# Editing an antibody Fv against a bacterial ChrR-like cupin domain protein

Target, a ChrR-like cupin domain-containing protein: MKEGWFVGDFEPTAYRTPAAEVCFKHHAKGEAWATHYHAMATEINLVVRGTMRANGQEFREGDIFVVDPGEVIAPEFLSDCELVVVKVPSLPGDKYPA

Starting Fv: VH: QVQLQESGAEVMKPGASVKISCKATGYTFTEFLMEWMKQRPGGGLEYIGEIFPNPGTTYYNEKFKGKATFTADTSSNTAYMQLSSLTSEDSAVYYCARLGKGHHYWGQGTTLTVSS VL: DIELTQSPATLSVTPGDSVSLSCRASQSIRKSLHWYQQKSHEPPRLLIKYVSQSLSGIPSRFSGSGSGTDFTLSINSVETEDFGMYFCGQQYDVQTTFGGGTKLEIK

A model of the two together, with the target as the first chain:
């Protein structure tokens, strides 16, 4: 599976579909990602473990947050984190610097 | 190569304030948080707190709230820690450390001596 | 705060001995545990990350094991350059914490 992505409109995949992309991601404490947005996809994030911050709000284990199409986001990982990320629909490459 | 260069040793009087700098090179400064640690002679490492240089998000160990203040200057890739109302208990070596991907990269340490 | 308890506080050995240093967490930190070496008048140096992940430039005689609450740093055939302080540290929680350290000294 490429970079933790295991469902979506790509290969290799555990299940191919244009309807959604799903990944499991690990982020180390102290990572901060550059501002970015998705033009078409809705991104749904489940914090499986850890604490993170995005756009002035903290999210902890069990929290779910949604990033709308066009919404700019710059996550900060306050602890070691594990996330499940779902993007609807599956549009590989739909990630742009802001 | 990741390198953190701290400002030089300081000798201060009780009640004063000091600002310790940590200049970062060899990586993108805004992609990783910077932690600050205190170590007294013969002692262990004590976490003071941390800053994400952009947008400046900070967290402090409760013990150091009101004592330590972090800032960062993304134009010069430099993090700062100010210590206020100094006492002899603030005499220690202070380290900056960059976290991320399970790595700590450490500055050389800044020795602070507070004496009357 | 997640407390890390290291034991023993001091470990006196002869070069060539193999040793184990213990770090115990007050709650599960899964694999978010790192080991550091600090020699006199130097900053700490990362030896092992995430319990058991080796690093370029660190001698292979250093290895780590454990998960959850109980962690071990092993040094096979201690060399004279190995003595100094050893700390564990965790990144499981927002507030980083360190163990009190183990001093490895030559007998």
């Amino acid at each position: 599976m490429k970079e933790g992505w295991f469902v979506g409109d790509f290969e290799p995949t555990a299940y191919r579909t244009p309807a959604a992309e799903v990944c499991f991601k690990h982020h180390a404490k102290g990572e901060a990602w550059a501002t970015h947005y998705h033009a078409m996809a809705t991104e749904i994030n489940l914090v499986v473990r850890g604490t993170m911050r995005a756009n002035g709000q903290e999210f902890r284990e069990g929290d779910i947050f949604v990033v709308d199409p066009g919404e700019v986001i710059a996550p900060e990982f306050l602890s070691d984190c594990e996330l499940v990320v779902v993007k609807v629909p599956s549009l590989p490459g739909d990630k742009y610097p802001a | 190569q990741v390198q953190l260069q701290e400002s030089g040793a300081e000798v201060m009087k009780p009640g004063a304030s000091v600002k310790i700098s940590c200049k970062a090179t060899g990586y993108t400064f805004t992609e990783f948080l910077m932690e600050w640690m205190k170590q007294r002679p013969g002692g262990g490492l004590e976490y003071i707190g941390e800053i994400f240089p952009n947008p400046g998000t900070t967290y402090y160990n409760e013990k150091f709230k009101g004592k330590a203040t972090f800032t960062a200057d993304t134009s010069s890739n430099t993090a700062y820690m100010q210590l206020s109302s100094l006492t002899s208990e603030d005499s220690a070596v202070y380290y900056c450390a960059r976290l991320g991907k399970g790595h700590h990269y450490w500055g050389q340490g800044t020795t602070l001596t507070v004496s009357s | 705060d997640i407390e890390l308890t290291q034991s023993p506080a001091t470990l006196s050995v002869t070069p060539g001995d193999s040793v184990s240093l213990s770090c115990r967490a007050s709650q599960s930190i899964r694999k978010s545990l790192h080991w550091y070496q600090q020699k006199s008048h130097e900053p700490p140096r990362l030896l092992i990350k995430y319990v058991s992940q080796s690093l370029s430039g660190i001698p292979s005689r250093f290895s780590g094991s454990g998960s959850g609450t109980d962690f071990t740093l092993s040094i096979n055939s201690v060399e004279t350059e190995d003595f100094g302080m050893y700390f564990c540290g965790q990144q499981y929680d927002v507030q980083t914490t360190f163990g009190g350290g183990t001093k490895l000294e030559i007998k």

Numbering is sequential along each chain. Binder residues are marked heavy or light, and all others belong to the target.

The site spans two loops, Ala28 to Ala32 and Glu76 to Asp80, and neighbouring strands bearing His26, Arg49, Thr51 and Arg53. At the start, Lys29 forms salt bridges with heavy Glu35 and heavy Glu50. All structures and binding effects here come from predicting and scoring complexes, with nothing measured.

## Light Y50W and D93E

Predicted affinity falls with light Y50W and D93E. Like the tyrosine, light Trp50 meets His26 and hydrogen-bonds to Asp80, but its packing shifts from Asp80 to Ala28. Light 93 stays peripheral, and heavy Thr57 loses its bond to Glu76. The larger ring may disturb the fit.

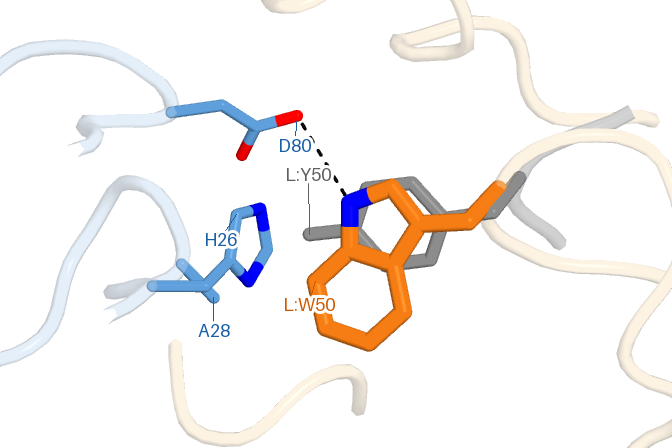
Light Y50W beside His26, Ala28 and Asp80, with the old side chain gray, the new orange and target residues blue. Only one of the repeated predictions is pictured each time, with dashes for its possible hydrogen bonds; the text follows the consensus of the predictions, so the two can differ.

## Heavy L33F and T57S, light S32R

With heavy L33F and T57S plus light S32R, a much weaker binder is expected. Previously, heavy Leu33 lay against Lys29 and Gly30, heavy Thr57 bonded to Glu76, and light Ser32 to Asp80. The variant cannot be placed reliably, so crowding by the larger residues is only a guess.

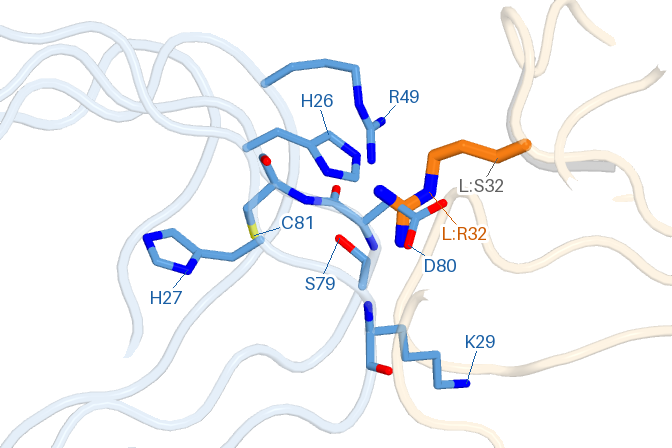
Light S32R laid onto the earlier pose, near His26, Arg49 and Asp80.

## Heavy G102M, light V94Y

Heavy G102M with light V94Y lowers predicted affinity sharply. Heavy Gly102 only grazed Ala28, while light Val94 nestled against Thr51 and Leu78. Tyrosine may not fit there, though the new complex is too uncertain to tell.

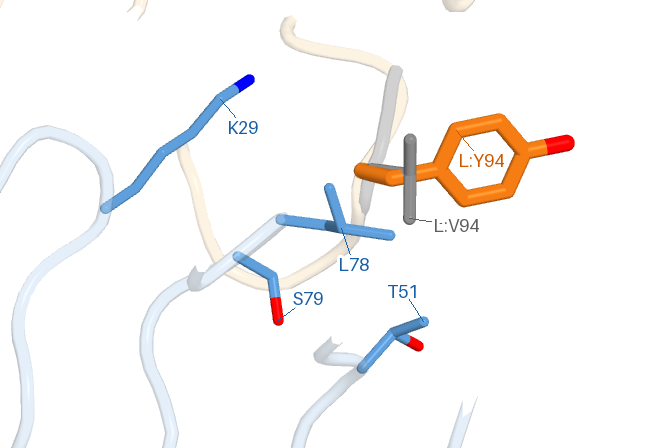
Light V94Y with Lys29, Thr51, Leu78 and Ser79.

## Heavy L33F and G100Q

Predicted affinity drops steeply for heavy L33F and G100Q, and no dependable pose emerges. Heavy Leu33 and heavy Gly100 made backbone hydrogen bonds with Gly30 and Lys29 respectively. Such a close approach probably leaves little room for added bulk.

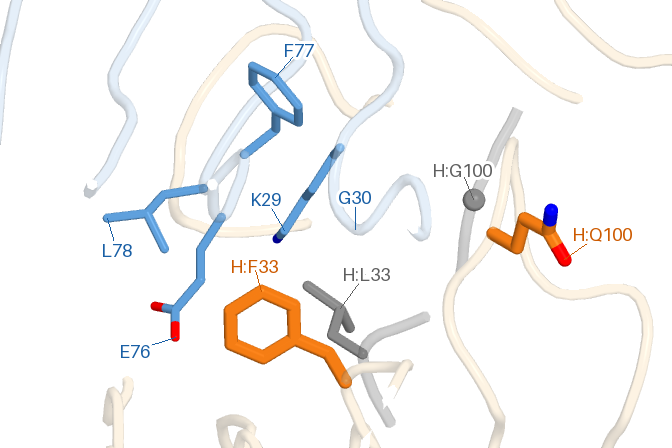
Heavy L33F and G100Q near Lys29, Gly30 and Phe77.

## Heavy P55L, light Q95T

Heavy P55L and light Q95T leave predicted affinity about level. Both positions are marginal before and after. Hydrogen bonds appear elsewhere, to Thr35 and Arg53, perhaps offsetting the loss of some packing and the heavy Glu35 salt bridge. Neither edit is kept.

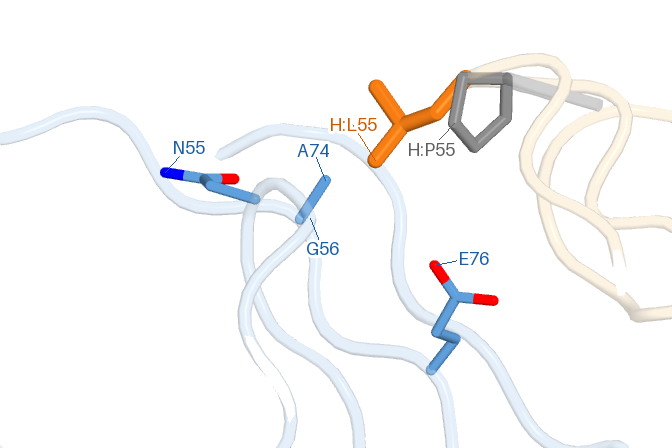
Heavy P55L near Asn55, Gly56, Ala74 and Glu76.

## Heavy P55V, light T96V

The variant with heavy P55V and light T96V is expected to be a weaker binder. Heavy 55 still only brushes Glu76. Light 96 trades its hydrogen bond to Lys29 for nonpolar contact, which valine may be too small to make worthwhile, although neither edit is isolated.

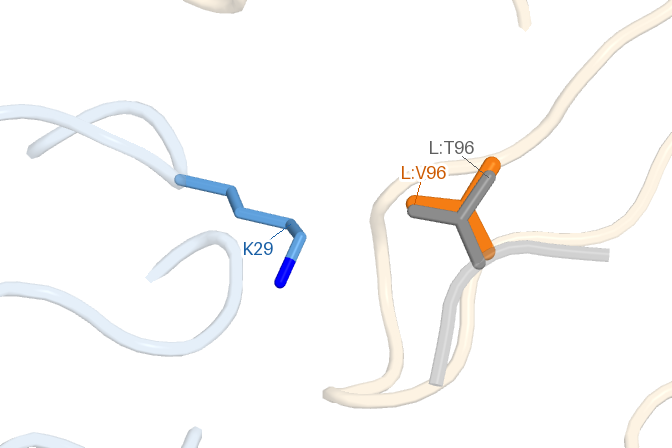
Light T96V beside Lys29.

## Heavy F32Y, light T96G

Heavy F32Y and light T96G bring a large fall in predicted affinity, with no trustworthy placement. Heavy Phe32 scarcely reached Gly30. Glycine at light 96 removes the side chain that bonded to Lys29, possibly leaving a gap.

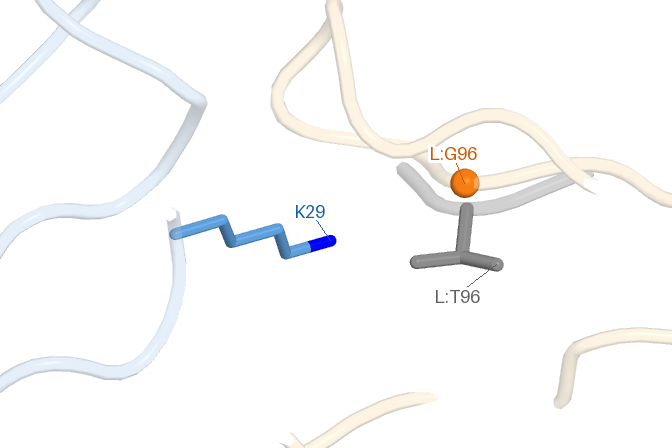
Light T96G beside Lys29.

## Heavy E31S, light Q91G

A far weaker binder is expected from heavy E31S and light Q91G. Heavy Glu31 held Ala32 through its backbone, as serine could too. Light Gln91 flanked Lys29 and bonded to the Asp80 backbone, support that glycine may loosen. The new contacts are uncertain.

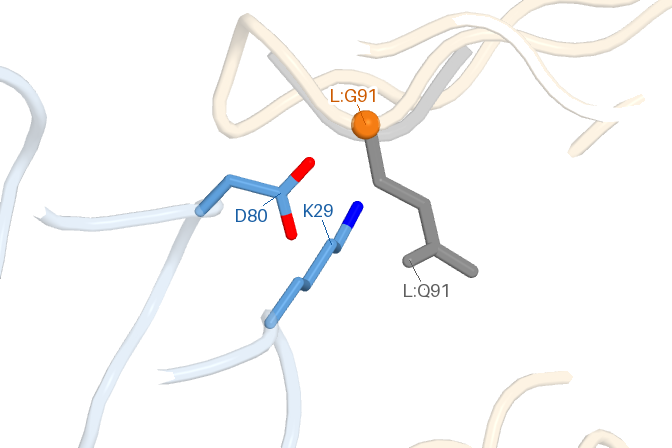
Light Q91G with Lys29 and Asp80.

## Heavy E35W, light D93Q

Predicted affinity falls heavily with heavy E35W and light D93Q, and the pose is unresolved. Light Asp93 hardly met the target, whereas heavy Glu35 paired with Lys29. A bulky indole replacing that acid is the likelier cause.

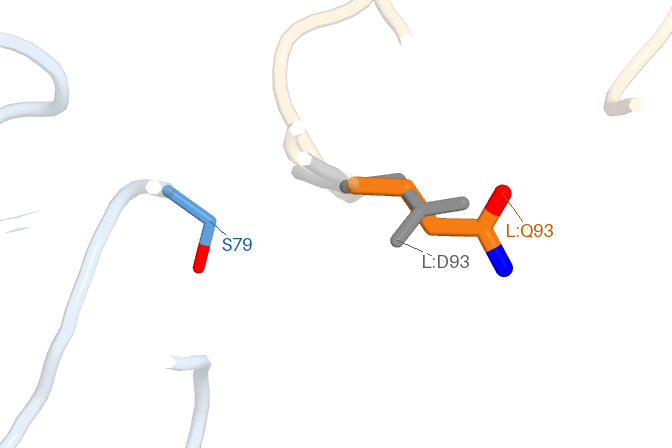
Light D93Q laid onto the earlier pose, near Ser79.

## Heavy F52Y, light Y50I

Heavy F52Y with light Y50I is expected to bind much more weakly. Heavy Phe52 sat among Gly30, Ala32, Glu76 and Leu78, where an extra hydroxyl may not fit. Isoleucine also cannot replace the hydrogen bond from light Tyr50 to Asp80. No reliable structure separates these explanations.

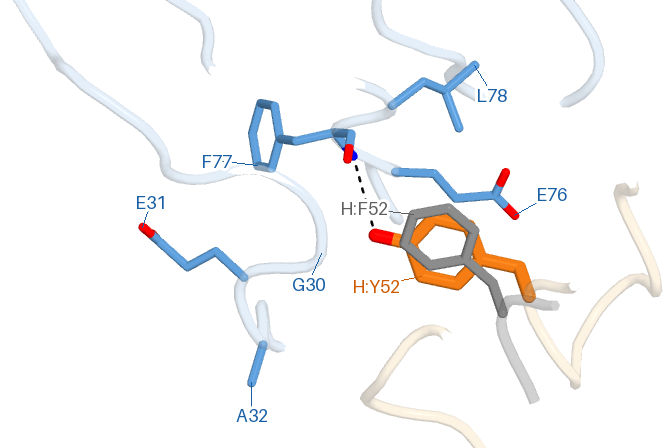
Heavy F52Y among Gly30, Ala32, Glu76 and Leu78.

## Heavy L33A, light R30Y

Predicted affinity rises with heavy L33A and light R30Y, and this variant replaces the start as the working design. Heavy Ala33 gives up contact with Lys29 but keeps its backbone bond to Gly30. Light Arg30 paired with Glu82 but sat close to the likewise positive Arg49, and light Tyr30 rests on Arg49 without that repulsion. This relief may outweigh losing the salt bridge and the contacts between light Tyr50 and Asp80.

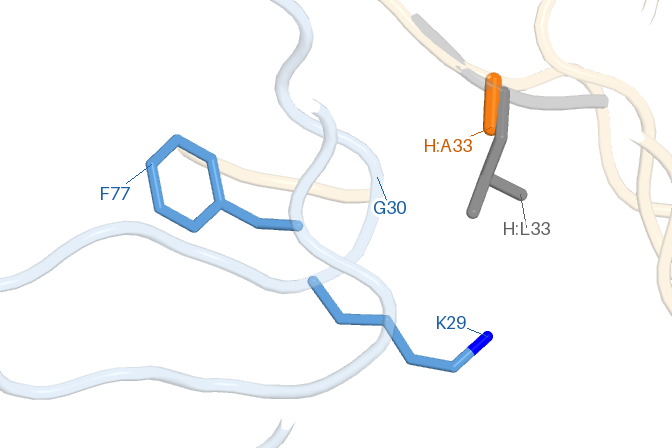
Heavy L33A near Lys29, Gly30 and Phe77.

## Heavy A33L and K101G

Heavy A33L and K101G lower predicted affinity. The restored leucine reaches Lys29 again and light Tyr50 regains Asp80, but heavy 101 loses its contact with Glu31. Bulk at heavy 33 or a more flexible loop at heavy 101 could be responsible.

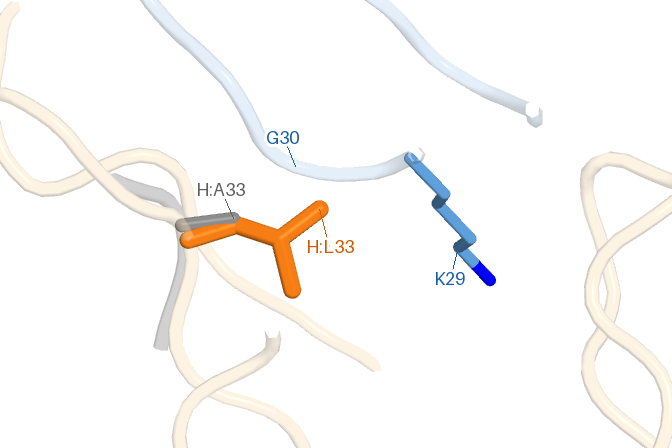
Heavy A33L beside Lys29 and Gly30.

## Heavy K101E, light Q91H

With heavy K101E and light Q91H, a stronger binder is expected, and both edits are carried forward. Heavy 101 leaves Glu31 and just skims Ala28. Light His91 retains the glutamine's contact with Lys29 and backbone bond to Asp80. These contacts do not explain the gain.

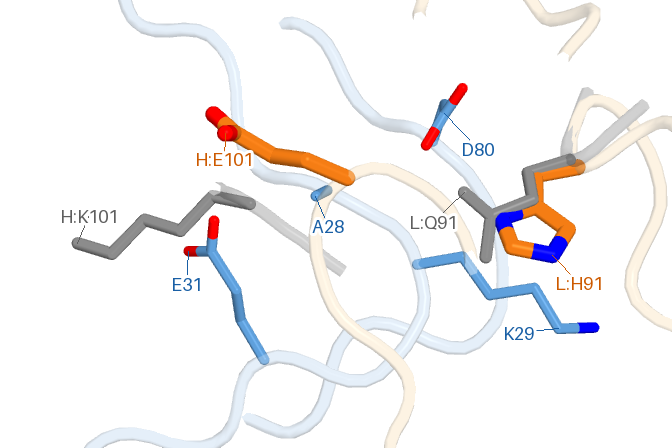
Light Q91H and heavy K101E with Ala28, Lys29, Glu31 and Asp80.

## Heavy T57N, light Y92G and T96I

Heavy T57N with light Y92G and T96I raises predicted affinity, and all three join the working design. Heavy Asn57 keeps the hydrogen bond to Glu76 and leans on that residue instead of Arg53. Light Gly92 gives up Arg49, and light Ile96 lies against Lys29 in place of a hydrogen bond, plausibly suiting the lysine's hydrocarbon stem.

Elsewhere, heavy Tyr59 gains contact with Arg53 and a bond to Glu76, while heavy Glu101 bonds to the Ala28 backbone. No single edit can take the credit.

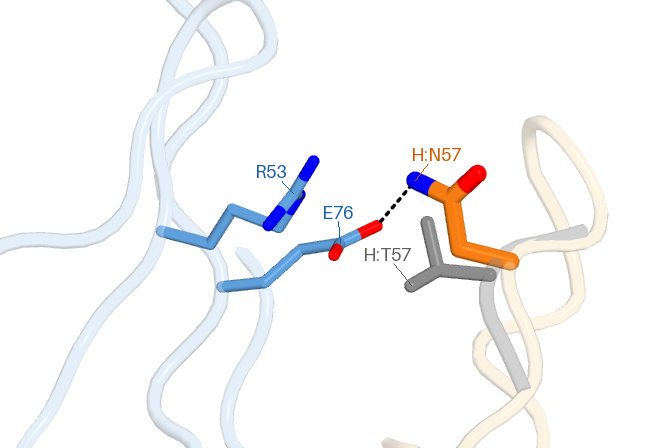
Heavy T57N with Arg53 and Glu76.

## Heavy E35G, light H91I

Predicted affinity declines with heavy E35G and light H91I. Heavy 35, already marginal, loses steady contact, while light Ile91 keeps the histidine's partners. Despite new hydrogen bonds elsewhere, heavy Tyr59 releases Arg53 and Glu76 and heavy Leu99 leaves Lys29, which may account for the decline.

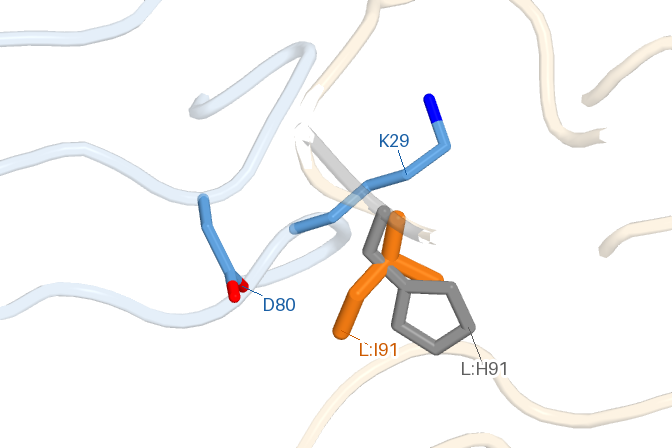
Light H91I with Lys29 and Asp80.

## Heavy F32R and F52D

Heavy F32R and F52D are expected to give a far weaker binder. Heavy 32 still meets Glu31. Heavy Asp52, however, loses the ring's contacts with Gly30, Ala32 and Leu78 and puts a negative charge beside Glu76. Heavy Tyr59 also disengages. Repulsion and lost packing probably both contribute.

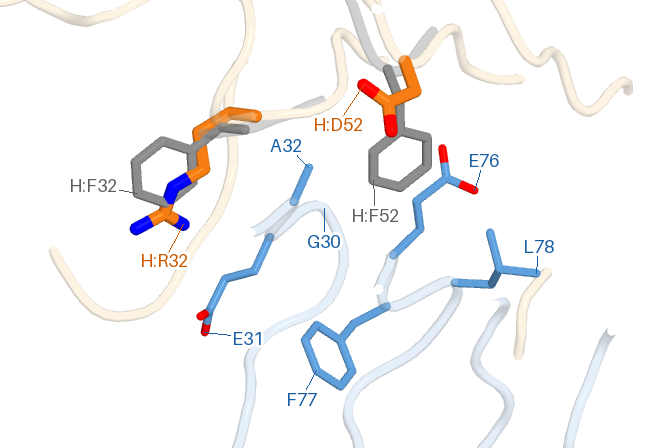
Heavy F52D and F32R near Gly30, Glu31, Glu76 and Leu78.

## Heavy A33T and E101Y

Predicted affinity falls markedly with heavy A33T and E101Y. Heavy Thr33 keeps the alanine's hold on Gly30, but heavy Tyr101 loses the bond to Ala28. Packing by other residues thins along Lys29 to Glu31, suggesting that the larger side chains unseat this loop.

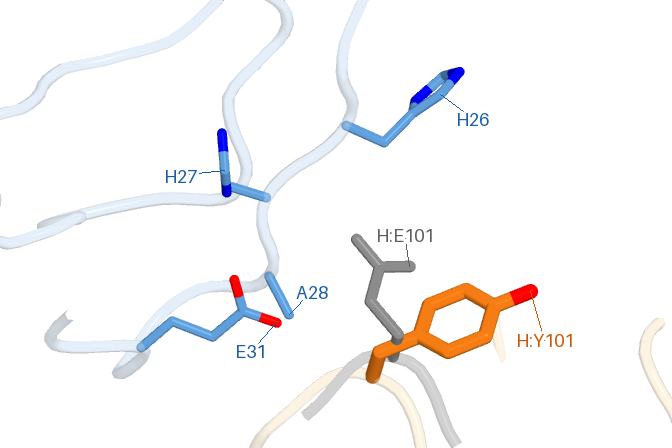
Heavy E101Y near His26, His27, Ala28 and Glu31.

## The resulting design

The best design carries heavy L33A, T57N and K101E with light R30Y, Q91H, Y92G and T96I. Its interface is confidently modelled, and it is expected to be a far stronger binder than the start.

Sequence: VH: QVQLQESGAEVMKPGASVKISCKATGYTFTEFAMEWMKQRPGGGLEYIGEIFPNPGNTYYNEKFKGKATFTADTSSNTAYMQLSSLTSEDSAVYYCARLGEGHHYWGQGTTLTVSS VL: DIELTQSPATLSVTPGDSVSLSCRASQSIYKSLHWYQQKSHEPPRLLIKYVSQSLSGIPSRFSGSGSGTDFTLSINSVETEDFGMYFCGQHGDVQITFGGGTKLEIK

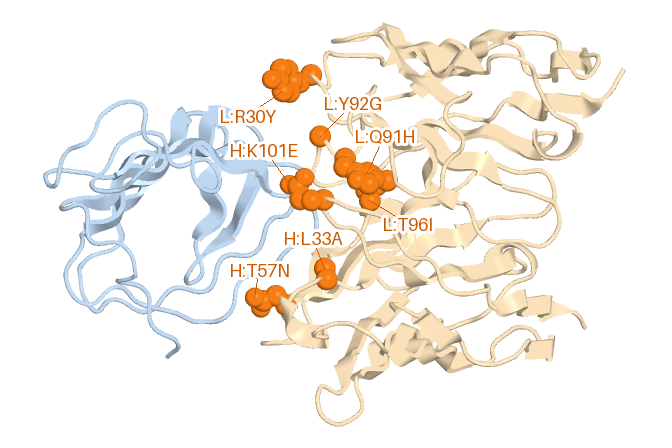
The final complex, with the target pale blue, the binder pale orange and changed side chains as orange spheres.

## What this target wants

The predictions favor enclosing Lys29, with an acid at heavy 50 for its charge, a backbone bond from light Val94, and heavy Leu99, light His91 and light Ile96 around its stem. Heavy 31 and 33 hold the same loop through backbone bonds, with small alanine preferred at heavy 33, and heavy Glu101 reaches the Ala28 backbone.

On the other loop, they favor aromatic rings at heavy Phe52 and heavy Tyr59, and compact light Val94, against Leu78. The acids take hydrogen-bond donors: heavy Asn57 and heavy Tyr59 for Glu76, light Ser32 and light His34 for Asp80. Neutral light Tyr30 appears to suit Arg49.

Because edits came in groups, these preferences are inferences. The predictions argue against large aromatics at heavy 33, heavy 35 or light 94, glycine at light 91 or 96, and an acid at heavy 52.